The target is a MutL C-terminal dimerisation domain-containing protein from a Deltaproteobacteria bacterium.

Target sequence: MLDWCFIDQCALHQLLLYETFIEAIQKKQVPAETFKAALLLELTPQESVMLEQHLEPISLSGFAVSPFGGNTFAVNSIPNFLIEDQVNKVISAILDRLALFRKGGHFEEIFRNIALTVAEFASIKPEQMLKIEEMECLLAQWETLGRSFILNAGYSVFS

Starting nanobody, numbered sequentially along the chain: QVQLVESGGGLVQAGGSLRLSCAASGAASGLEQMTWFRQAPGKEREFVAAVNLSDGSTTYLPSVKGRFTISRDNAKNTVYLQMSSLKPEDTAVYYCGGVMRDPDRKNRRLLYWGQGTQVTVSS

Computed backbone of the complex, before any changes:
């Protein structure tokens, strides 16, 4: 199948990041970068309530976040898949996605939505040009995850 | 780099008082806010009090408002937390925090903090 189709590089990269991140959460081994000084994150009142309600699953996903006072939070670490410049946007996007849940959402569903958001922000963008080495690396990772890609369709390369 | 050193912690009986000090050194001239946090065993770190260094305004955790007073001595680059009417639930390690704008990315703020000082309130 793949030998006969154009590969959507963005979708493939997002899928690989998603699967890698979910596996890391399950193994309790999310690689995270700890900041020398914490980043202060200013949230809306609605975002603050949502973040406080989900501190545990967000913490287990590699975001070390703690209340700083008012609607401000201190971020001490983030998953290695992300860069510092993305922190505000990623956390806001996570909270927006989680706000669509009814009270009492299942923990696994919460982790899936966090992983989808992280994968979206950490993946290559349509305007990026992959070098040959990067494409080879992506395809090698694809072969490693081939079977689980079909079973964990948060998004699909073939859709 | 900013260095923050807390002092003044110790053991005190309920109803007693302590004064914590936080001395800022290094690249401290850029600090916009000085803050006190505390962390009790098995609990998350909790905001206690802050002072804005430009206008002197203060903010307090509701449970300590009226009992704790944050103040500063600009000449010594030092911030104090005067704690009165102490209760056993005030027992924690108290950390001093300093907030400054990131010199490399001016649209965000950074929080530095020290090693902490233990406060123990006995019943």
């Amino acid at each position: 199948m793949l030998d006969w189709c154009f590969i959507d590089q963005c979708a493939l990269h997002q899928l690989l990041l998603y699967e890698t991140f979910i596996e890391a959460i399950q193994k309790k081994q999310v690689p995270a970068e700890t900041f020398k000084a914490a980043l202060l994150l200013e949230l809306t009142p609605q975002e603050s309530v949502m973040l406080e309600q989900h501190l545990e699953p967000i913490s287990l996903s590699g975001f070390a976040v703690s209340p700083f006072g008012g609607n401000t939070f201190a971020v001490n670490s983030i998953p290695n898949f992300l860069i510092e410049d993305q922190v505000n946007k990623v956390i806001s996007a996570i909270l927006d996605r989680l706000a669509l849940f009814r009270k009492g959402g299942h923990f696994e569903e919460i982790f899936r939505n966090i992983a989808l958001t992280v994968a979206e922000f950490a993946s290559i963008k349509p305007e990026q040009m992959l070098k040959i080495e990067e494409m080879e690396c992506l395809l090698a990772q694809w072969e490693t995850l081939g079977r689980s890609f079909i079973l964990n369709a948060g998004y699909s390369v073939f859709s | 780099q900013v260095q923050l050193v807390e002092s003044g912690g110790g053991l005190v009986q309920a109803g007693g008082s302590l004064r914590l000090s936080c001395a800022a050194s290094g690249a401290a001239s850029g600090l916009e806010q000085m803050t006190w946090f505390r962390q009790a065993p098995g609990k998350e770190r909790e905001f206690v009090a802050a002072v804005n260094l430009s206008d002197g305004s203060t903010t307090y955790l509701p449970s300590v408002k009226g009992r704790f007073t944050i103040s500063r001595d600009n000449a010594k680059n030092t911030v104090y937390l005067q704690m009165s009417s102490l209760k056993p639930e005030d027992t924690a390690v108290y950390y001093c925090g300093g907030v400054m704008r990131d010199p490399d990315r001016k649209n965000r703020r950074l929080l530095y903090w020290g090693q902490g000082t233990q406060v123990t309130v006995s019943s």

All structures and outcomes here are computed predictions, and none has been checked by experiment.

## Design 1: M100Q and R109Y

Both mutations were in the binder's CDR3. Met100 had no steady contact, whereas Arg109 packed on the target's Leu40, shared a backbone hydrogen bond with it, and formed a salt bridge with Glu42. My read on the pair was a large loss in predicted affinity. The variant had no reliable binding pose. Tyrosine cannot keep the salt bridge, which may have mattered, but Gln100 could also have been responsible.

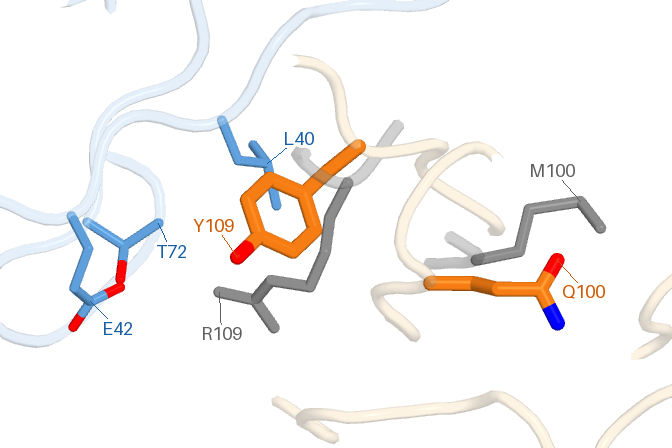
R109Y and M100Q with target Leu40, Glu42 and Thr72, showing old side chains in gray, new ones in orange and target residues in blue. These views use one predicted model apiece and draw its polar contacts as dashes; the text counts only contacts that most of the models share.

## Design 2: L110I

The binder's Leu110, in CDR3, rested against Leu39 on a target strand. In the L110I variant, the predicted interaction was weakened, and its placement became uncertain. Isoleucine is just as greasy as leucine but branches closer to the backbone, so I suspect that shape mattered here as well as hydrophobicity.

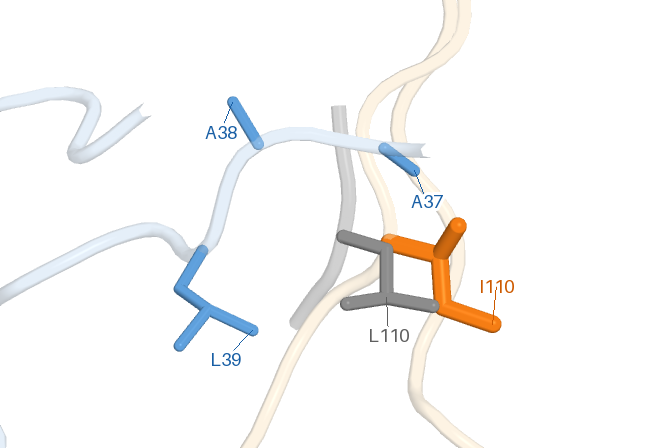
L110I overlaid on the parent pose, beside target Ala37, Ala38 and Leu39.

## Design 3: L110S and Y112L

The binder was changed at two CDR3 positions: Leu110, which touched the target's Leu39, and Tyr112, which lay against Ala37 in a target loop. What followed for predicted binding was severe impairment, with no dependable pose. A small polar serine and a leucine in place of a ring would both offer less nonpolar surface, though their effects could not be separated.

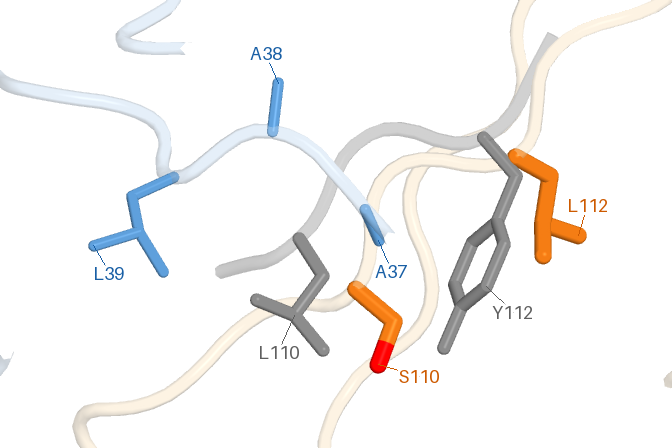
L110S and Y112L overlaid on the parent pose, with target Ala37, Ala38 and Leu39.

## Design 4: V99W and L111Y

In CDR3, Val99 and Leu111 both packed on the target's Leu40 and Phe68. Leu111 also touched Ala38 and made a backbone hydrogen bond to it. Against the parent sequence, this design likely lost on binding by a wide margin. It could not be placed confidently, perhaps because two large aromatics crowded a patch that had accommodated compact aliphatic side chains.

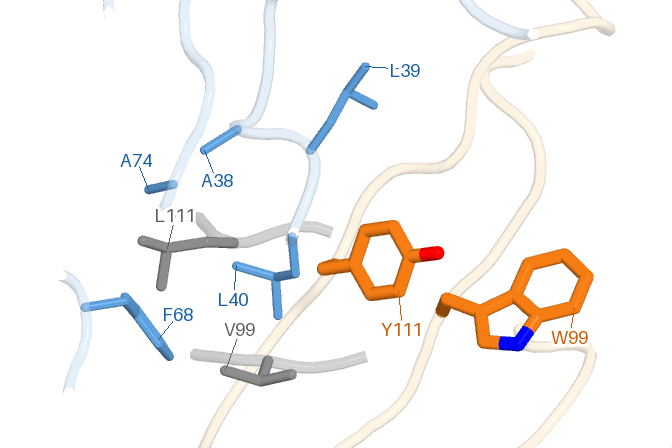
L111Y and V99W with target Ala38, Leu39, Leu40, Phe68 and Ala74.

## Design 5: L110G

This mutation removed the binder side chain that lay on the target's Leu39. Due to L110G, the predicted interaction was badly undermined, and no convincing pose remained. Glycine gives up the packing and loosens the backbone. Taken with the isoleucine result, this suggested that leucine's particular size and shape suited the site.

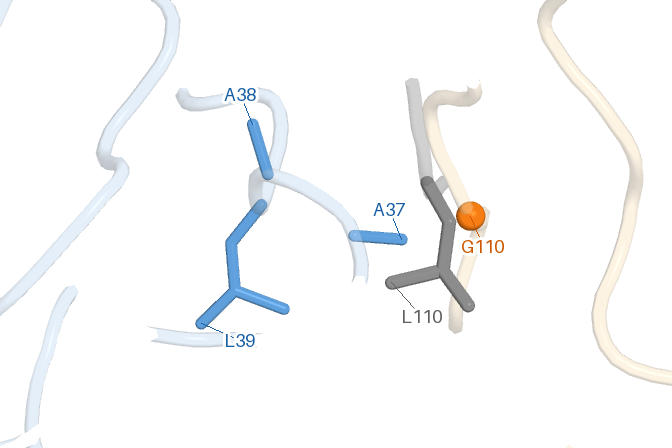
L110G overlaid on the parent pose, near target Ala37, Ala38 and Leu39.

## Design 6: Q33K and R108F

The binder's Gln33, in CDR1, only grazed the target's Phe68. Arg108, in CDR3, packed on Leu39 and Glu84 and formed a salt bridge with the latter. I read this pair as a steep drop in predicted affinity. No trustworthy contacts emerged. A charge beside Phe68 or a rigid ring beside Leu39 might each have fitted poorly.

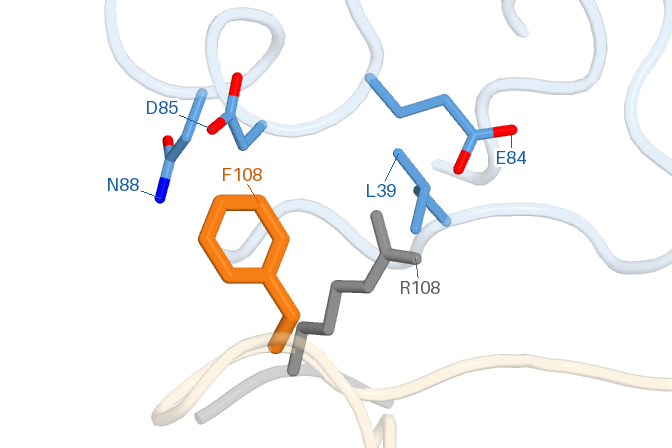
R108F with target Leu39, Glu84, Asp85 and Asn88.

## Design 7: V99I and R109K

The binder's Val99 sat on the target's Leu40 and Phe68, while Arg109 engaged Leu40 and Glu42. In this variant, the modelled interaction was greatly weakened, leaving no settled pose. Both substitutions are conservative, so the size of the loss was hard to explain. An extra methylene at 99 or lysine's different reach and hydrogen bonding may have been enough.

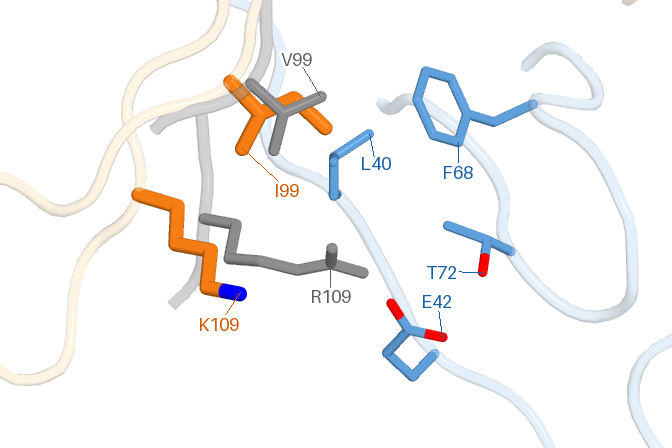
R109K and V99I overlaid on the parent pose, with target Leu40, Glu42, Phe68 and Thr72.

## Design 8: N107D and R108L

The binder was changed at neighboring CDR3 positions. Asn107 had no lasting contact, and Arg108 lay across the target's Leu39 and paired with Glu84. The predicted result was enhanced binding, and this design became the parent sequence.

Leu108 kept the packing on Leu39 without the salt bridge, so that ion pair was evidently dispensable here. Leucine is a natural partner for another leucine. Asp107 still had no steady contact, but it could have influenced this arginine-rich loop, so I would not credit either mutation alone.

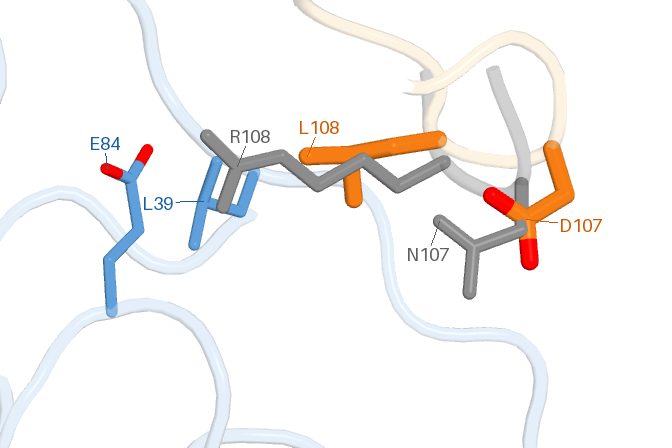
R108L and N107D with target Leu39 and Glu84.

## Design 9: V99I and L111N

The binder's Val99 and Leu111 still shared the target's Leu40 and Phe68, and Leu111 retained its backbone bond to Ala38. Against the new parent sequence, the pair was predicted to lose heavily on binding. The pose was unresolved. Asparagine would put a polar amide on a nonpolar patch, although V99I had now appeared in two large losses and was equally suspect.

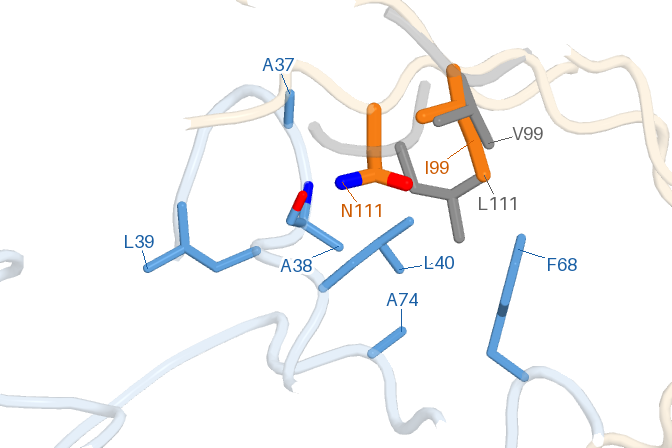
L111N and V99I overlaid on the parent pose, with target residues including Ala38, Leu40 and Phe68.

## Design 10: V99E

This time the binder's Val99 was replaced alone, at its contact with the target's Leu40 and Phe68. Due to V99E, the computed interaction was undermined, and the binder had no well-defined position. Burying a carboxylate against two hydrophobic side chains is costly, which seemed the likeliest explanation.

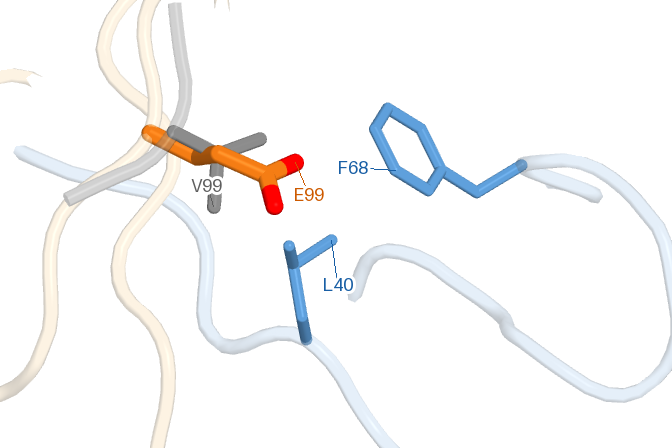
V99E with target Leu40 and Phe68.

## Design 11: R109Y and Y112S

The binder's Arg109 held the target's Leu40 and Glu42, and Tyr112 covered Ala37. My read was a major loss in predicted affinity, again without a credible pose. The mutations removed both a positive charge and the ring over Ala37. R109Y had now fared badly with two different partners, which cast suspicion on it without isolating it.

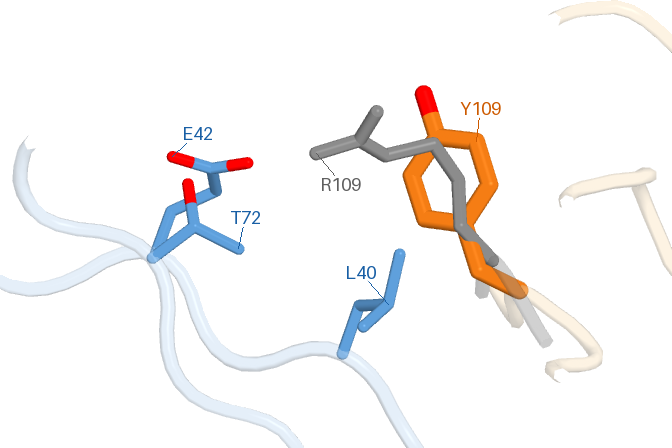
R109Y overlaid on the parent pose, with target Leu40, Glu42 and Thr72.

## Design 12: Q33M

The binder's Gln33 made only glancing contact with the target's Phe68. In the Q33M variant, the predicted interaction was strengthened, and the mutation was carried into the parent sequence alongside N107D and R108L.

Met33 packed properly on Phe68, and the binder's framework Trp113 gained a hydrogen bond to the target's Asn76. Methionine is about as long as glutamine but replaces the amide with a flexible, nonpolar thioether that sits well against aromatic rings. That probably explained the gain, and it was consistent with the poor showing of the design containing Lys33.

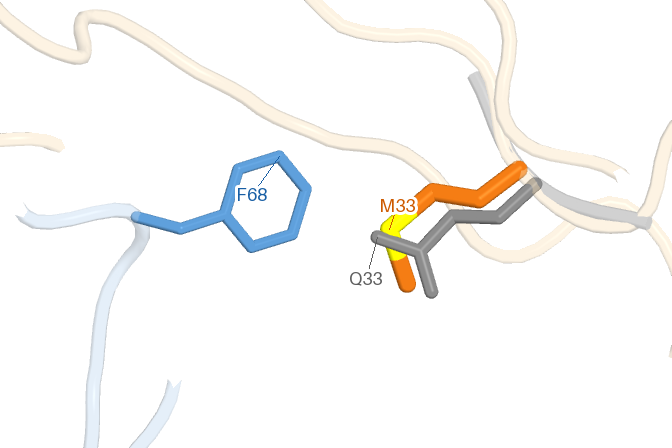
Q33M beside target Phe68.

## Design 13: D55G and L111A

The binder was changed at Asp55, a CDR2 residue with no steady contact, and at Leu111, which touched the target's Leu40 and Phe68 and bonded to the Ala38 backbone. The consequence for modelled binding was severe impairment, with no reliable pose. Alanine would leave less hydrophobic packing, but glycine might also have unsettled CDR2, so the cause remained open.

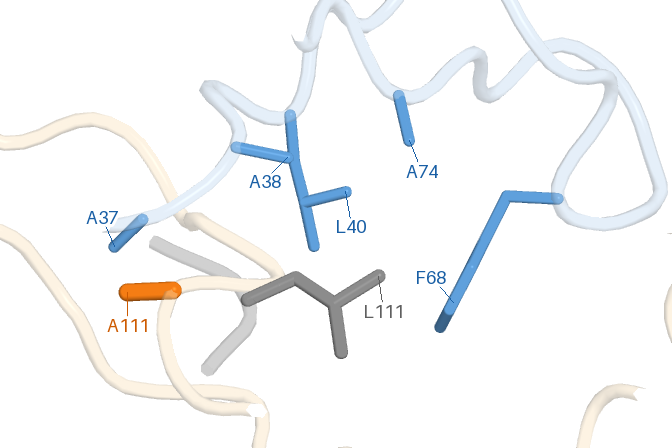
L111A overlaid on the parent pose, with target Ala37, Ala38, Leu40, Phe68 and Ala74.

## Design 14: M100R and K106G

Neither Met100 nor Lys106, both in the binder's CDR3, had a persistent contact with the target. Against the parent sequence, this design likely tied on binding, and it was not carried forward.

The new residues made no steady contacts either, yet the pose shifted. The binder's Phe47 and Thr59 reached the target's Gly69, and Arg105 packed on Glu84. Meanwhile Val99 left Phe68, Leu108 left Leu39, and Arg109 lost its backbone bond to Leu40. The gains and losses apparently balanced.

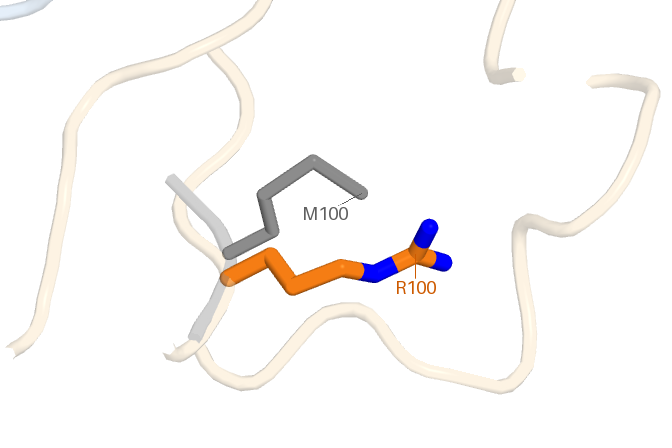
M100R, with no target residue close enough to be drawn.

## Design 15: R105N and L111H

The binder's Arg105, in CDR3, formed salt bridges with Glu84 and Asp85 on a target helix, while Leu111 engaged Ala38, Leu40 and Phe68. With R105N and L111H, predicted binding strength was essentially undisturbed, and the parent sequence stayed.

Asn105 had no steady contact, and His111 lay on the target's Ala37 in a shifted pose. The binder's Phe47 and Thr59 again met Gly69, and Asp107 packed on Leu39. Leu108 lost Leu39, and Arg109 lost both its packing and its backbone bond with Leu40. The new contacts seemed to compensate, suggesting that neither Arg105 nor Leu111 was indispensable if the binder could move.

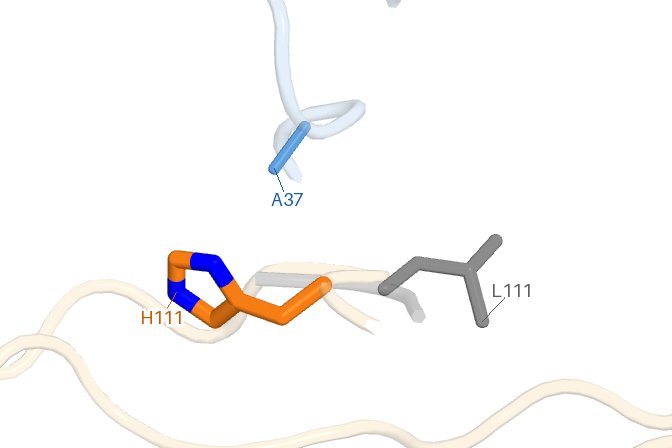
L111H beside target Ala37, with the parent binder overlaid on the variant's pose.

## Design 16: R105K and R109P

The binder's Arg105 paired with the target's Glu84 and Asp85, and Arg109 with Glu42, besides packing on Leu40 and bonding to its backbone. I read these mutations as a sharp fall in predicted affinity. No clear pose survived. Lysine preserves the charge at 105, but proline removes both the charge and the backbone NH at 109, making it my stronger suspect.

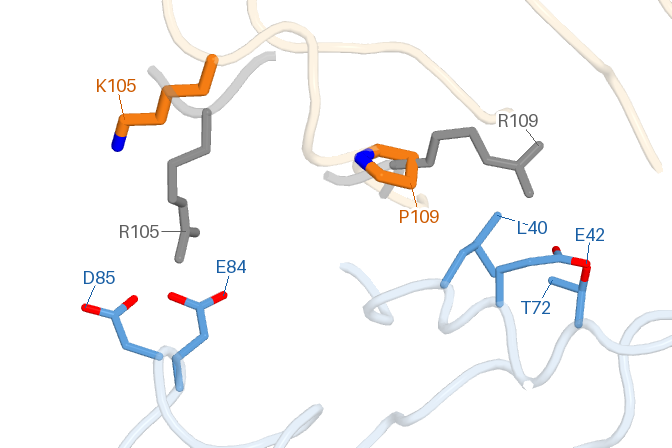
R109P and R105K overlaid on the parent pose, with target Leu40, Glu42, Thr72, Glu84 and Asp85.

## Design 17: R109K and Y112P

The binder's Arg109 contacted the target's Leu40 and Glu42, and Tyr112 rested on Ala37. In this variant, the predicted interaction was drastically weakened and the pose was indeterminate. Proline could have distorted the end of CDR3. However, every design replacing Arg109 had lost heavily, even with lysine, hinting that positive charge alone was insufficient.

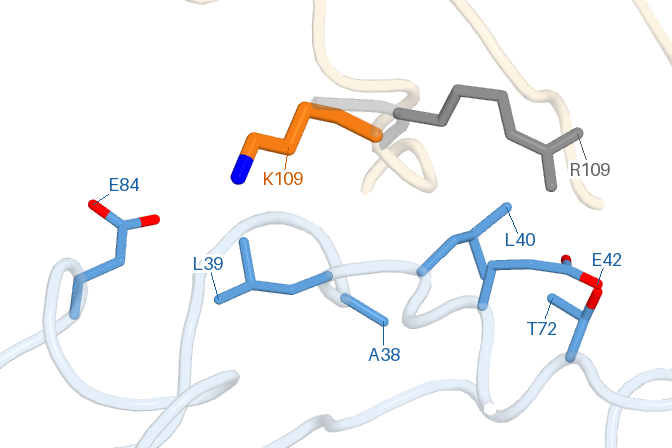
R109K overlaid on the parent pose, with target residues including Leu40, Glu42 and Glu84.

## Design 18: K106G and L111A

The binder was changed at Lys106, which had no steady contact, and at Leu111, which packed on the target's Leu40 and Phe68 and bonded to Ala38. What followed was an enhancement of predicted binding, and both mutations were kept.

Gly106 made no steady contact and Ala111 only brushed Ala37, but the pose shifted. The binder's Phe47 and Thr59 gained Gly69, and Ala50 gained Phe68. Val99 left Phe68, Leu108 left Leu39, and Arg109 gave up its backbone bond to Leu40. CDR3 had slipped by one residue: Leu108 now bonded to the Leu40 backbone and Leu110 to that of Ala38.

A flexible glycine and a smaller side chain at 111 may together have eased this rearrangement. Context clearly mattered, since K106G had tied alongside M100R, and L111A had lost heavily alongside D55G.

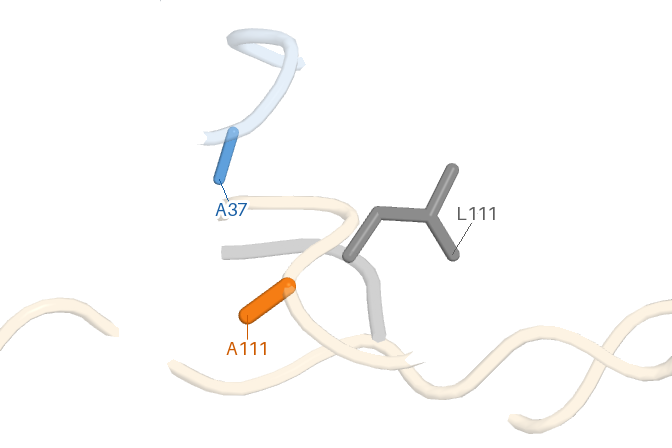
L111A beside target Ala37, with the parent binder overlaid on the variant's pose.

## The resulting binder

Design 18 was the best overall, carrying Q33M, K106G, N107D, R108L and L111A. Its predicted binding was far better than that of the starting nanobody, although confidence in the modelled interface was only moderate.

Final sequence: QVQLVESGGGLVQAGGSLRLSCAASGAASGLEMMTWFRQAPGKEREFVAAVNLSDGSTTYLPSVKGRFTISRDNAKNTVYLQMSSLKPEDTAVYYCGGVMRDPDRGDLRLAYWGQGTQVTVSS

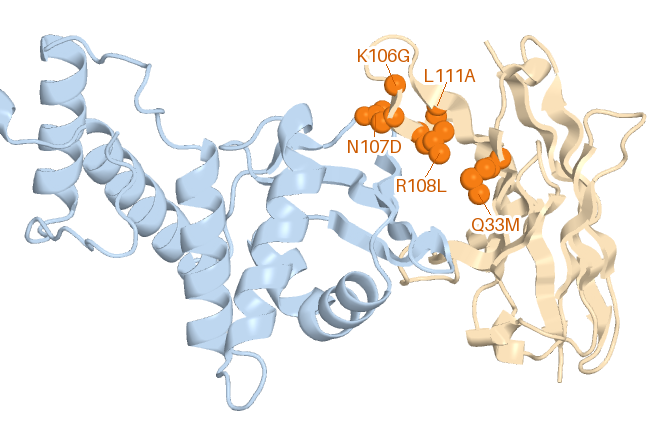
The whole final complex, with the target pale blue, the binder pale orange and side chains that differ from the start as orange spheres.

## What this target wants

The predictions favored a largely nonpolar cradle for the target's Phe68, formed in the final design by the binder's Met33, Thr35, Phe37, Phe47 and Ala50, with Phe47 and Thr59 covering Gly69. Methionine at 33 was the one gain traceable to a single mutation.

Along the target's Ala37 to Leu40, they favored a CDR3 able to pair backbone to backbone, finally through Leu108 and Leu110. Val99 and Leu108 supplied aliphatic packing on Leu40, and Asp107 lay on Leu39. The acidic helix was met by arginines: Arg105 paired with Glu84 and Asp85, while Arg109 paired with Glu84, packed on Ala37 and Leu39, and hydrogen-bonded to the Ala37 backbone.

The predictions argued against glutamate at binder position 99 and isoleucine or glycine at 110. Less directly, because these mutations always came in pairs, they discouraged enlarging Val99, replacing Arg109 or Tyr112, and putting proline in this stretch. Those losses all arose before the final shift in pose. Position 111 depended on its context, with alanine favored only in the company of Gly106.